A nanobody against a polymerase nucleotidyl transferase domain

The surface covered by this binder comprised one face of a helix, the strand beside it and a nearby stretch of loop and helix, with aromatic and aliphatic side chains lying among charged ones. It belonged to a polymerase nucleotidyl transferase domain-containing protein from unclassified Deltaproteobacteria.

Target sequence: MAPTKIRKIVEKFKVGLRKAGFPPVRVYLFGSHARNEARRDSDIDICLVSREFKRHKERYRSEAVYIAFRTDPSIQLVLADPEEFKSNRLSPLFSRIRKEAIAA

Starting nanobody: QVQLQESGGGLVQAGGSLRLSCAASGRTDLTVLMAWFRQTPGKEREFVAAILVKQNKKLYADSVKGRLTISRGNAKNTVSLQMNVLKPDDTAVYYCAARLYDGEIIYLYWGQGTQVTVSS

A model of the two together, with the target as the first chain:
Amino acid sequence: MAPTKIRKIVEKFKVGLRKAGFPPVRVYLFGSHARNEARRDSDIDICLVSREFKRHKERYRSEAVYIAFRTDPSIQLVLADPEEFKSNRLSPLFSRIRKEAIAA
Amino acid sequence: QVQLQESGGGLVQAGGSLRLSCAASGRTDLTVLMAWFRQTPGKEREFVAAILVKQNKKLYADSVKGRLTISRGNAKNTVSLQMNVLKPDDTAVYYCAARLYDGEIIYLYWGQGTQVTVSS
């Protein structure tokens, strides 16, 4: 389970996405915070999953980065459509994310 | 790799102006966002301003709105922070930061910082 501070940051980020008119996204925490191995200066690794990222990924990426900076500059982002997220062959990164991710 | 070099810091009297510059070198065509942060001793880094490179969209912290302006610099891969009507509370080390796409992840890179000191 993520610490209270990280949960508040992720919730604030999700609110920011909704206010900016993002489509429904699944939000996953991964990396050291998801493994409960984070240090004080650890990045907050977040994966966003949406069908809409298949067509307009670069636009959504730019806006998500903007919102992430407003929320907490430690947030690092990965955006994926559902096919990318489920695929073991397309990116070893997504296999690792699915293994350790915590739904947020 | 990307390197960020800040310049333009120094000592200025209250009410004065200063212009900071940050030059990015390396793989700069992958830049999504460039930003300025500041830090006083004993406190965490505070967001100041950012610019989304492709959209030319600017974002400011409430504490600096109207006084500080981020813009693309004249030189390629440069951003600047114009600082007007400076107050002693603006005294800090100012850091340039950039978010760049590197594979599947958008990474955050930091410069080394430049000191701004505002005297009364």
């Amino acid at each position: 389970m993520a610490p209270t501070k990280i949960r508040k940051i992720v919730e604030k980020f999700k609110v920011g996405l909704r206010k900016a008119g993002f489509p429904p996204v699944r939000v996953y925490l991964f990396g050291s915070h998801a493994r409960n191995e984070a240090r004080r200066d650890s990045d907050i690794d977040i994966c966003l999953v949406s069908r809409e990222f298949k067509r307009h990924k670069e636009r959504y990426r730019s806006e998500a980065v903007y919102i992430a900076f407003r929320t907490d500059p430690s947030i690092q982002l990965v955006l994926a459509d559902p096919e990318e997220f489920k695929s073991n062959r397309l990116s070893p990164l997504f296999s690792r994310i699915r293994k350790e991710a915590i739904a947020a | 790799q990307v390197q960020l070099q800040e310049s333009g810091g120094g000592l200025v009297q209250a009410g004065g102006s200063l212009r900071l510059s940050c030059a990015a070198s390396g793989r700069t065509d992958l830049t999504v966002l460039m930003a300025w942060f500041r830090q006083t001793p004993g406190k965490e880094r505070e967001f100041v301003a950012a610019i989304l490179v492709k959209q030319n969209k600017k974002l400011y912290a409430d504490s600096v709105k109207g006084r500080l302006t981020i813009s693309r610099g004249n030189a390629k891969n440069t951003v600047s922070l114009q600082m007007n009507v400076l107050k002693p509370d603006d005294t800090a080390v100012y850091y340039c930061a950039a978010r760049l796409y590197d594979g599947e992840i958008i990474y955050l890179y930091w410069g080394q910082g430049t000191q701004v000191t505002v005297s009364s």

However plausible they seem, the structures and binding effects here were computed, not measured. Numbering runs sequentially along each chain, without an antibody scheme. Each candidate was built on, and compared with, the best design so far, called the reference. Swaps always refer to binder residues.

The first candidate carried Y107M in CDR3. The starting nanobody could not be placed reliably on the target, so Y107 had no assignable partners. The bottom line was poorer predicted binding. The methionine version could not be placed either, leaving no structural explanation.

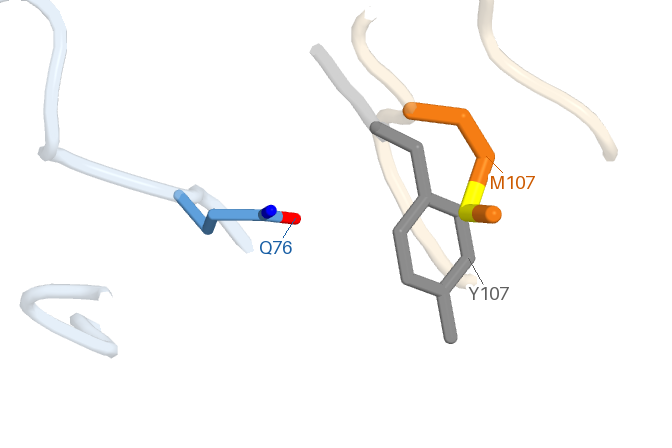
Y107M with target Q76, the old side chain in gray, the new one in orange and target residues in blue. Only one of the repeated predictions is pictured each time, with dashes for its possible hydrogen bonds; the description keeps to bonds found in a majority of the models.

K57E reversed a charge in CDR2, where the lysine's contacts were likewise unknown. With this swap the binder ended up with about the reference's predicted affinity. Its placement stayed uncertain, so the result said little about charge preference, and the lysine stayed.

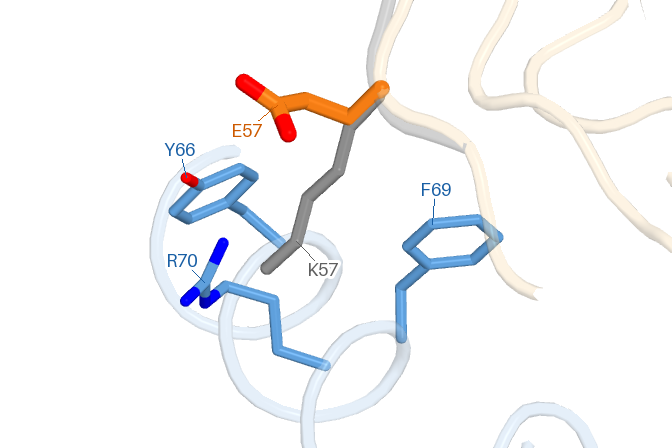
K57E with target Y66, F69 and R70, the old binder laid onto the new pose.

I105Y replaced a branched CDR3 side chain, its partners undefined, with an aromatic one. The modelled interface was plausibly less stable. No trustworthy pose emerged to show whether bulk or the added hydroxyl was responsible.

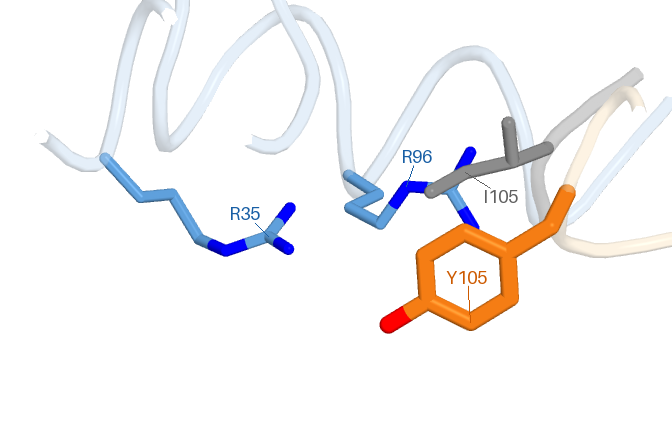
I105Y with target R35 and R96, the old binder laid onto the new pose.

R99T shortened and neutralized a CDR3 arginine that had no established contacts. Edited this way, the binder was expected to bind about as strongly. It still lacked a dependable position on the target, and the arginine was retained.

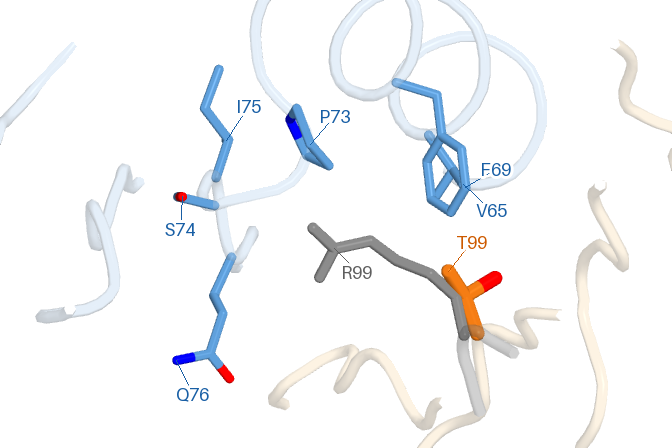
R99T with target V65, F69 and P73 through Q76.

L59E put an acid in place of a CDR2 leucine, again without known partners. It yielded a binder predicted to grip less firmly. Losing a hydrophobic side chain may have mattered, but the pose was too uncertain to tell.

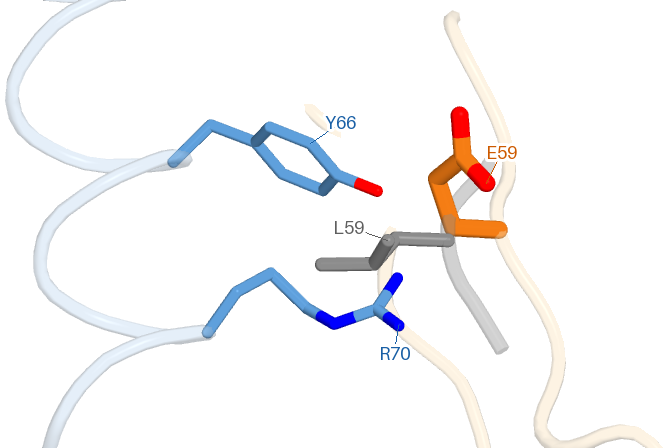
L59E with target Y66 and R70.

V32E+L52I+E104D touched a residue in each CDR, none with assignable contacts. Following these swaps, the binder was expected to bind less tightly. The complex remained ill defined, and the loss could not be traced to any one swap.

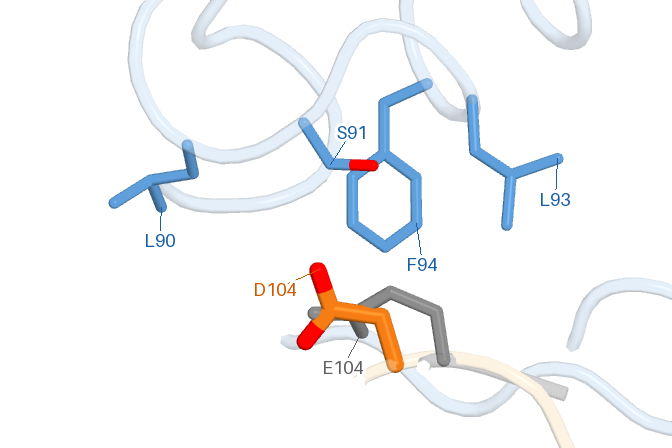
E104D with target L90, S91, L93 and F94.

E104Y exchanged that same CDR3 glutamate, still without defined partners, for tyrosine. The bottom line was greatly improved predicted binding, and this became the reference. The nanobody now had a credible pose, with Y104 against target L90, S91 and F94. That patch is largely hydrophobic, so an uncharged residue probably suited it better than a carboxylate, which is costly to take out of water.

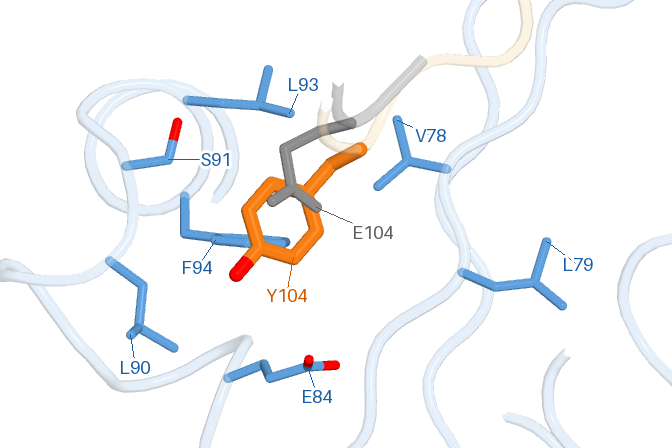
E104Y with target V78, L79, E84, L90, S91, L93 and F94.

V32I enlarged a CDR1 valine that rested on S62 and V65 of the target helix. The binder ended up stronger in the prediction, and the swap was carried forward. I32 met the same residues, while binder Y107 eased away from target Q76. The extra carbon may have filled the space against the helix better, although no new partner accounted for the gain.

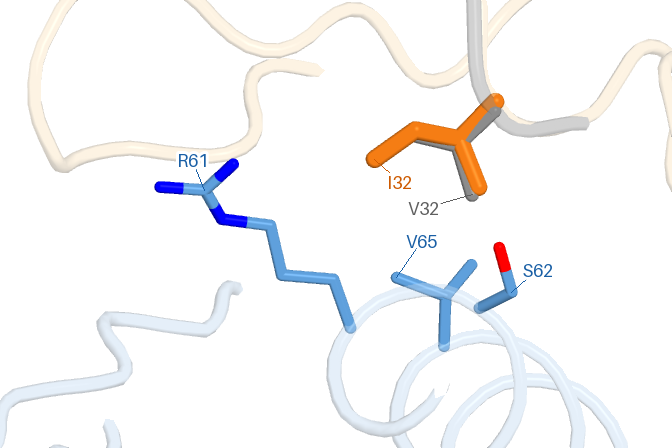
V32I with target R61, S62 and V65.

L33D+A35P+R99K altered residues gathered around target F69. Binder L33 lay against V65 and F69, A35 touched F69, and R99 ran across V65 and F69 to hydrogen bond with the backbone of target P73 and I75. The modelled interface was plausibly much less stable. D33 found no steady partner, P35 still touched F69, and K99 kept F69 and the I75 bond but lost V65 and the P73 bond. The pose shifted, pulling binder I32 off the helix. An acid on a hydrophobic patch, a proline in a strand and lysine's more limited hydrogen bonding could each have contributed.

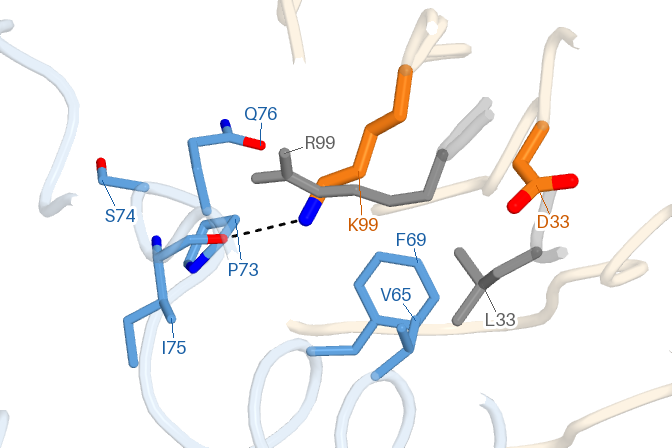
R99K and L33D with target V65, F69 and P73 through Q76.

A50G+L59F+Y104K reached across the site. Binder A50 touched target F69, L59 lay on Y66 and R70, and Y104 met E84, L90, S91 and F94. So edited, the binder was predicted to bind far less strongly. Neither G50 nor K104 held a steady contact, and F59 kept only Y66. The binder moved, losing the salt bridge from its K54 to target E58. Removing a methyl from beside F69 and adding charge at 104 were both reasonable suspects, but could not be separated.

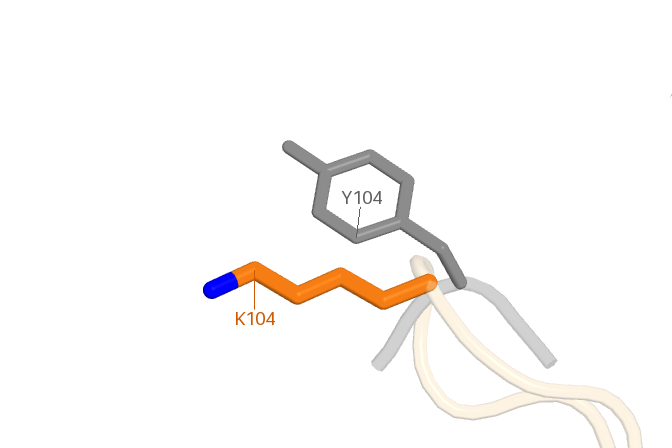
Y104K, with the old binder laid onto the new pose and no target residue close enough to draw.

Y104E restored the original glutamate in place of the tyrosine lying on target E84, L90, S91 and F94. This yielded a binder expected to grip much less firmly. E104 reached only target L93. As a lone swap it supported the earlier inference that this patch accommodated an acid poorly.

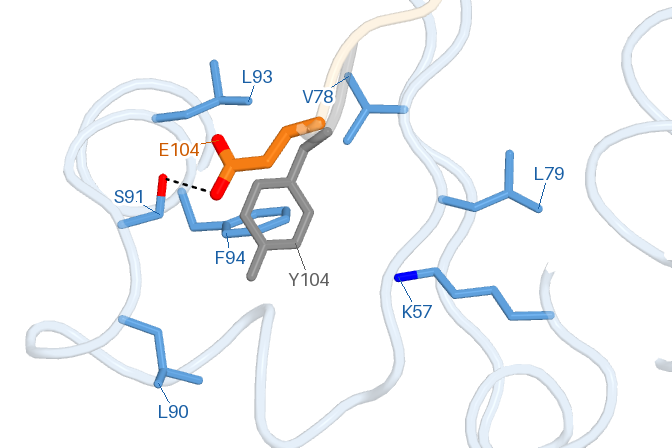
Y104E with target V78, L79, L90, S91, L93 and F94.

L52M+L59K+I106R replaced aliphatic residues in CDR2 and CDR3. Binder L52 lay on target S62 and Y66, and L59 on Y66 and R70. I106 rested on R61 and V65 and made a backbone-to-backbone hydrogen bond with target L77. Following these swaps, modelled binding was far less tight. M52 kept only S62, while K59 kept Y66 and formed a salt bridge with target E63. R106 contacted Q76 and L77 and still bonded to the L77 backbone, but brought its positive charge close to target R61. The pose shifted, taking binder F47 and A50 off F69. Repulsion and disrupted packing may have outweighed the new salt bridge.

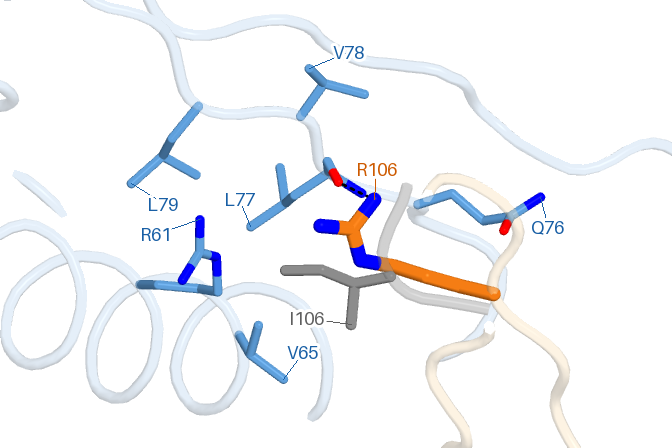
I106R with target R61, V65 and Q76 through L79.

L52V+Y101F+Y107I looked chemically mild. Binder L52 contacted target S62 and Y66, Y101 leaned on R61, and Y107 only grazed Q76. The bottom line was much poorer predicted binding. The nanobody could no longer be placed reliably, so there were no new contacts to interpret. Valine may have been too short to reach across the helix, but that was conjecture.

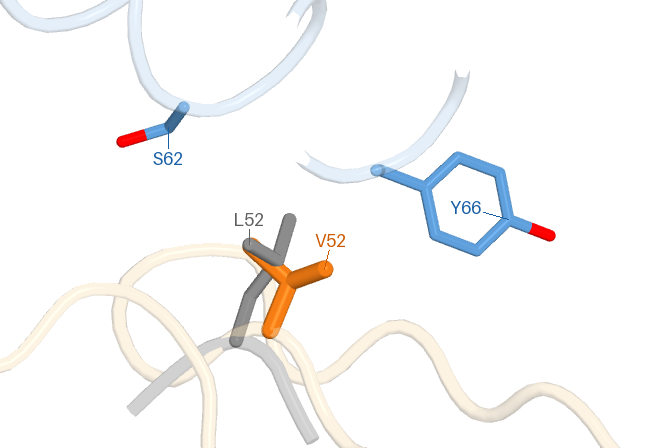
L52V with target S62 and Y66.

Y104V put a small hydrophobic residue where the tyrosine met target E84, L90, S91 and F94. The binder ended up with roughly the reference's predicted affinity, and the tyrosine stayed. V104 had no steady contact and the pose shifted: binder F47 traded target F69 for Y66 and R70, L33 gained Y66, and A35 and F37 lost their contacts with F69 and P73, respectively. The ring was evidently dispensable. Much of the benefit of E104Y may therefore have come from removing the charge, though repacking could also have compensated here.

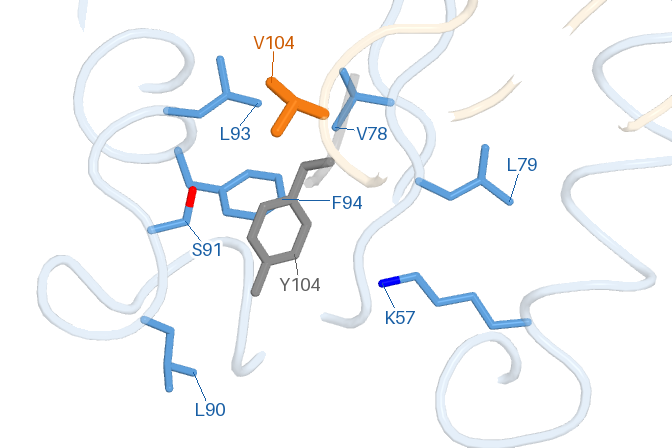
Y104V with target V78, L79, L90, S91, L93 and F94.

K57R+L100A+Y101L involved a CDR2 lysine lying on target Y66, a CDR3 leucine with no steady partner and the tyrosine against target R61. The modelled interface was plausibly much more stable, and all three swaps entered the reference. R57 still lay on Y66, despite a nearby like charge on target R70, A100 made no steady contact, and L101 kept R61. These contacts did not explain so large a gain. Arginine might have suited the Y66 ring better, or smaller residues might have let CDR3 settle, but no swap was tested alone.

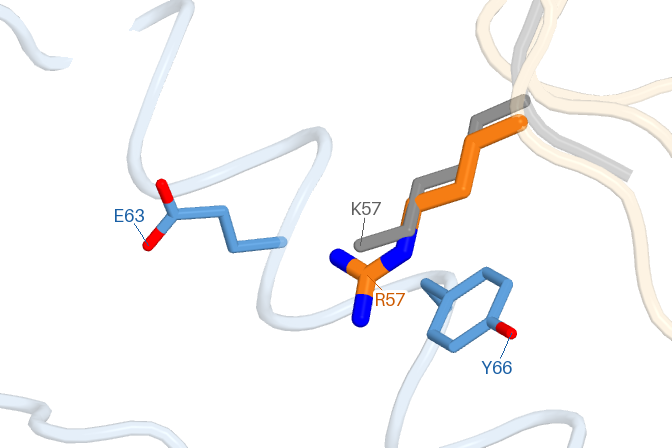
K57R with target E63 and Y66.

L33F enlarged the CDR1 leucine that sat on target V65 and F69. With this edit, the binder was predicted to bind less strongly. F33 kept both partners, but binder A35 lost F69, the backbone of binder K58 lost its hydrogen bond to Y66, and binder R57 moved away from R70. The ring was probably too bulky, propping its neighbours off the helix.

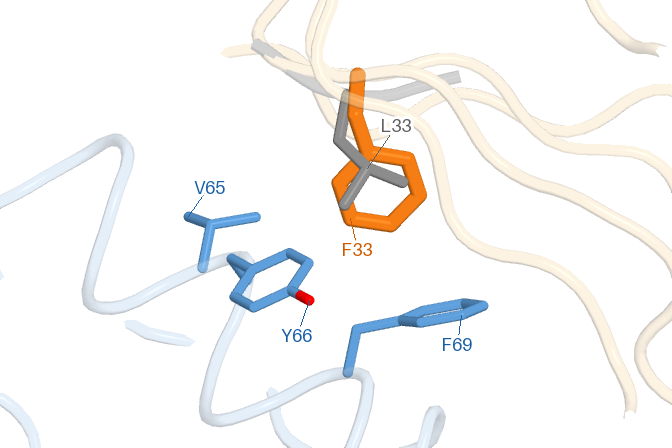
L33F with target V65, Y66 and F69.

Y107I, now alone, replaced the tyrosine that brushed target Q76. It yielded a binder expected to grip about as firmly, so the reference stood. I107 made equally slight contact with Q76, as befitted a peripheral position. This hinted that the loss with L52V+Y101F+Y107I came from the other swaps, although the background had since changed.

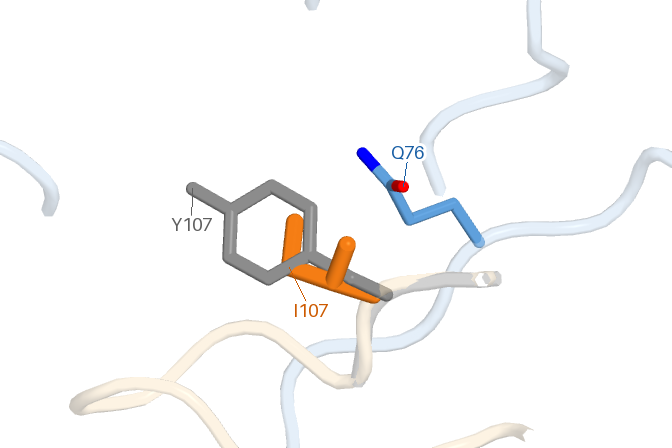
Y107I with target Q76.

L52F+R57F+I106L changed the leucine on target S62 and Y66, the arginine on Y66 near R70, and the isoleucine on R61 and V65 that was backbone-bonded to L77. Following these swaps, the binder was predicted to bind far less tightly. F52 lay on V65 and Y66, F57 stayed on Y66, and L106 kept the isoleucine's contacts while also packing against L77. However, the hydrogen bonds from binder Q55 to target S62 and from the binder K58 backbone to Y66 disappeared, and binder L59 lost F69. The added rings may have crowded CDR2 around Y66, though the blame could not be apportioned.

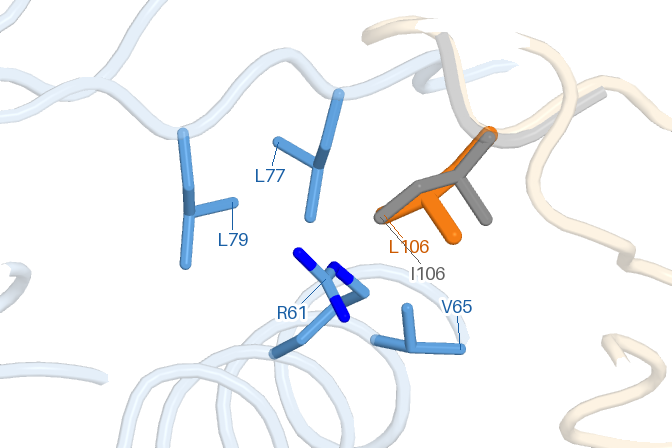
I106L with target R61, V65, L77 and L79.

The best design overall carried V32I+K57R+L100A+Y101L+E104Y. It had a well-defined modelled interface and was predicted to bind far better than the starting nanobody.

Final sequence: QVQLQESGGGLVQAGGSLRLSCAASGRTDLTILMAWFRQTPGKEREFVAAILVKQNRKLYADSVKGRLTISRGNAKNTVSLQMNVLKPDDTAVYYCAARALDGYIIYLYWGQGTQVTVSS

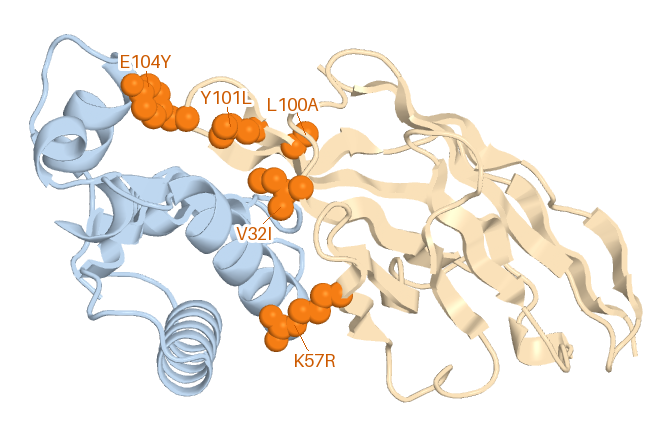
The whole final complex, with the target in pale blue, the binder in pale orange and side chains that differ from the start as orange spheres.

For this target, the predictions favored closely fitted, mostly aliphatic cover over the helix bearing V65, Y66 and F69. Target F69 was the hub, surrounded by binder L33, A35, A50, L59, R99 and L108 and the framework residues F37 and F47. Binder I32 served better than valine against S62 and V65, and L52 and R57 covered Y66. Polar contacts ringed this core, joining binder K54 to target E58, Q55 to S62, the K58 backbone to Y66, and R99 to the backbone of P73 and I75.

Along the target strand, the favored design paired the backbone of binder I106 with L77 and laid I105 on Q76, V78 and L93, while L101 and I106 rested on R61. Binder position 104, facing S91 and F94, did best uncharged, with tyrosine or valine, and position 107 accepted tyrosine or isoleucine.

The predictions argued most directly against glutamate at 104 and phenylalanine at 33. With less certainty, since the swaps came in groups or lacked a reliable pose, they also disfavored charge at binder 33 or 59, a positive residue at 106 beside target R61, and added aromatic bulk in CDR2 around target Y66.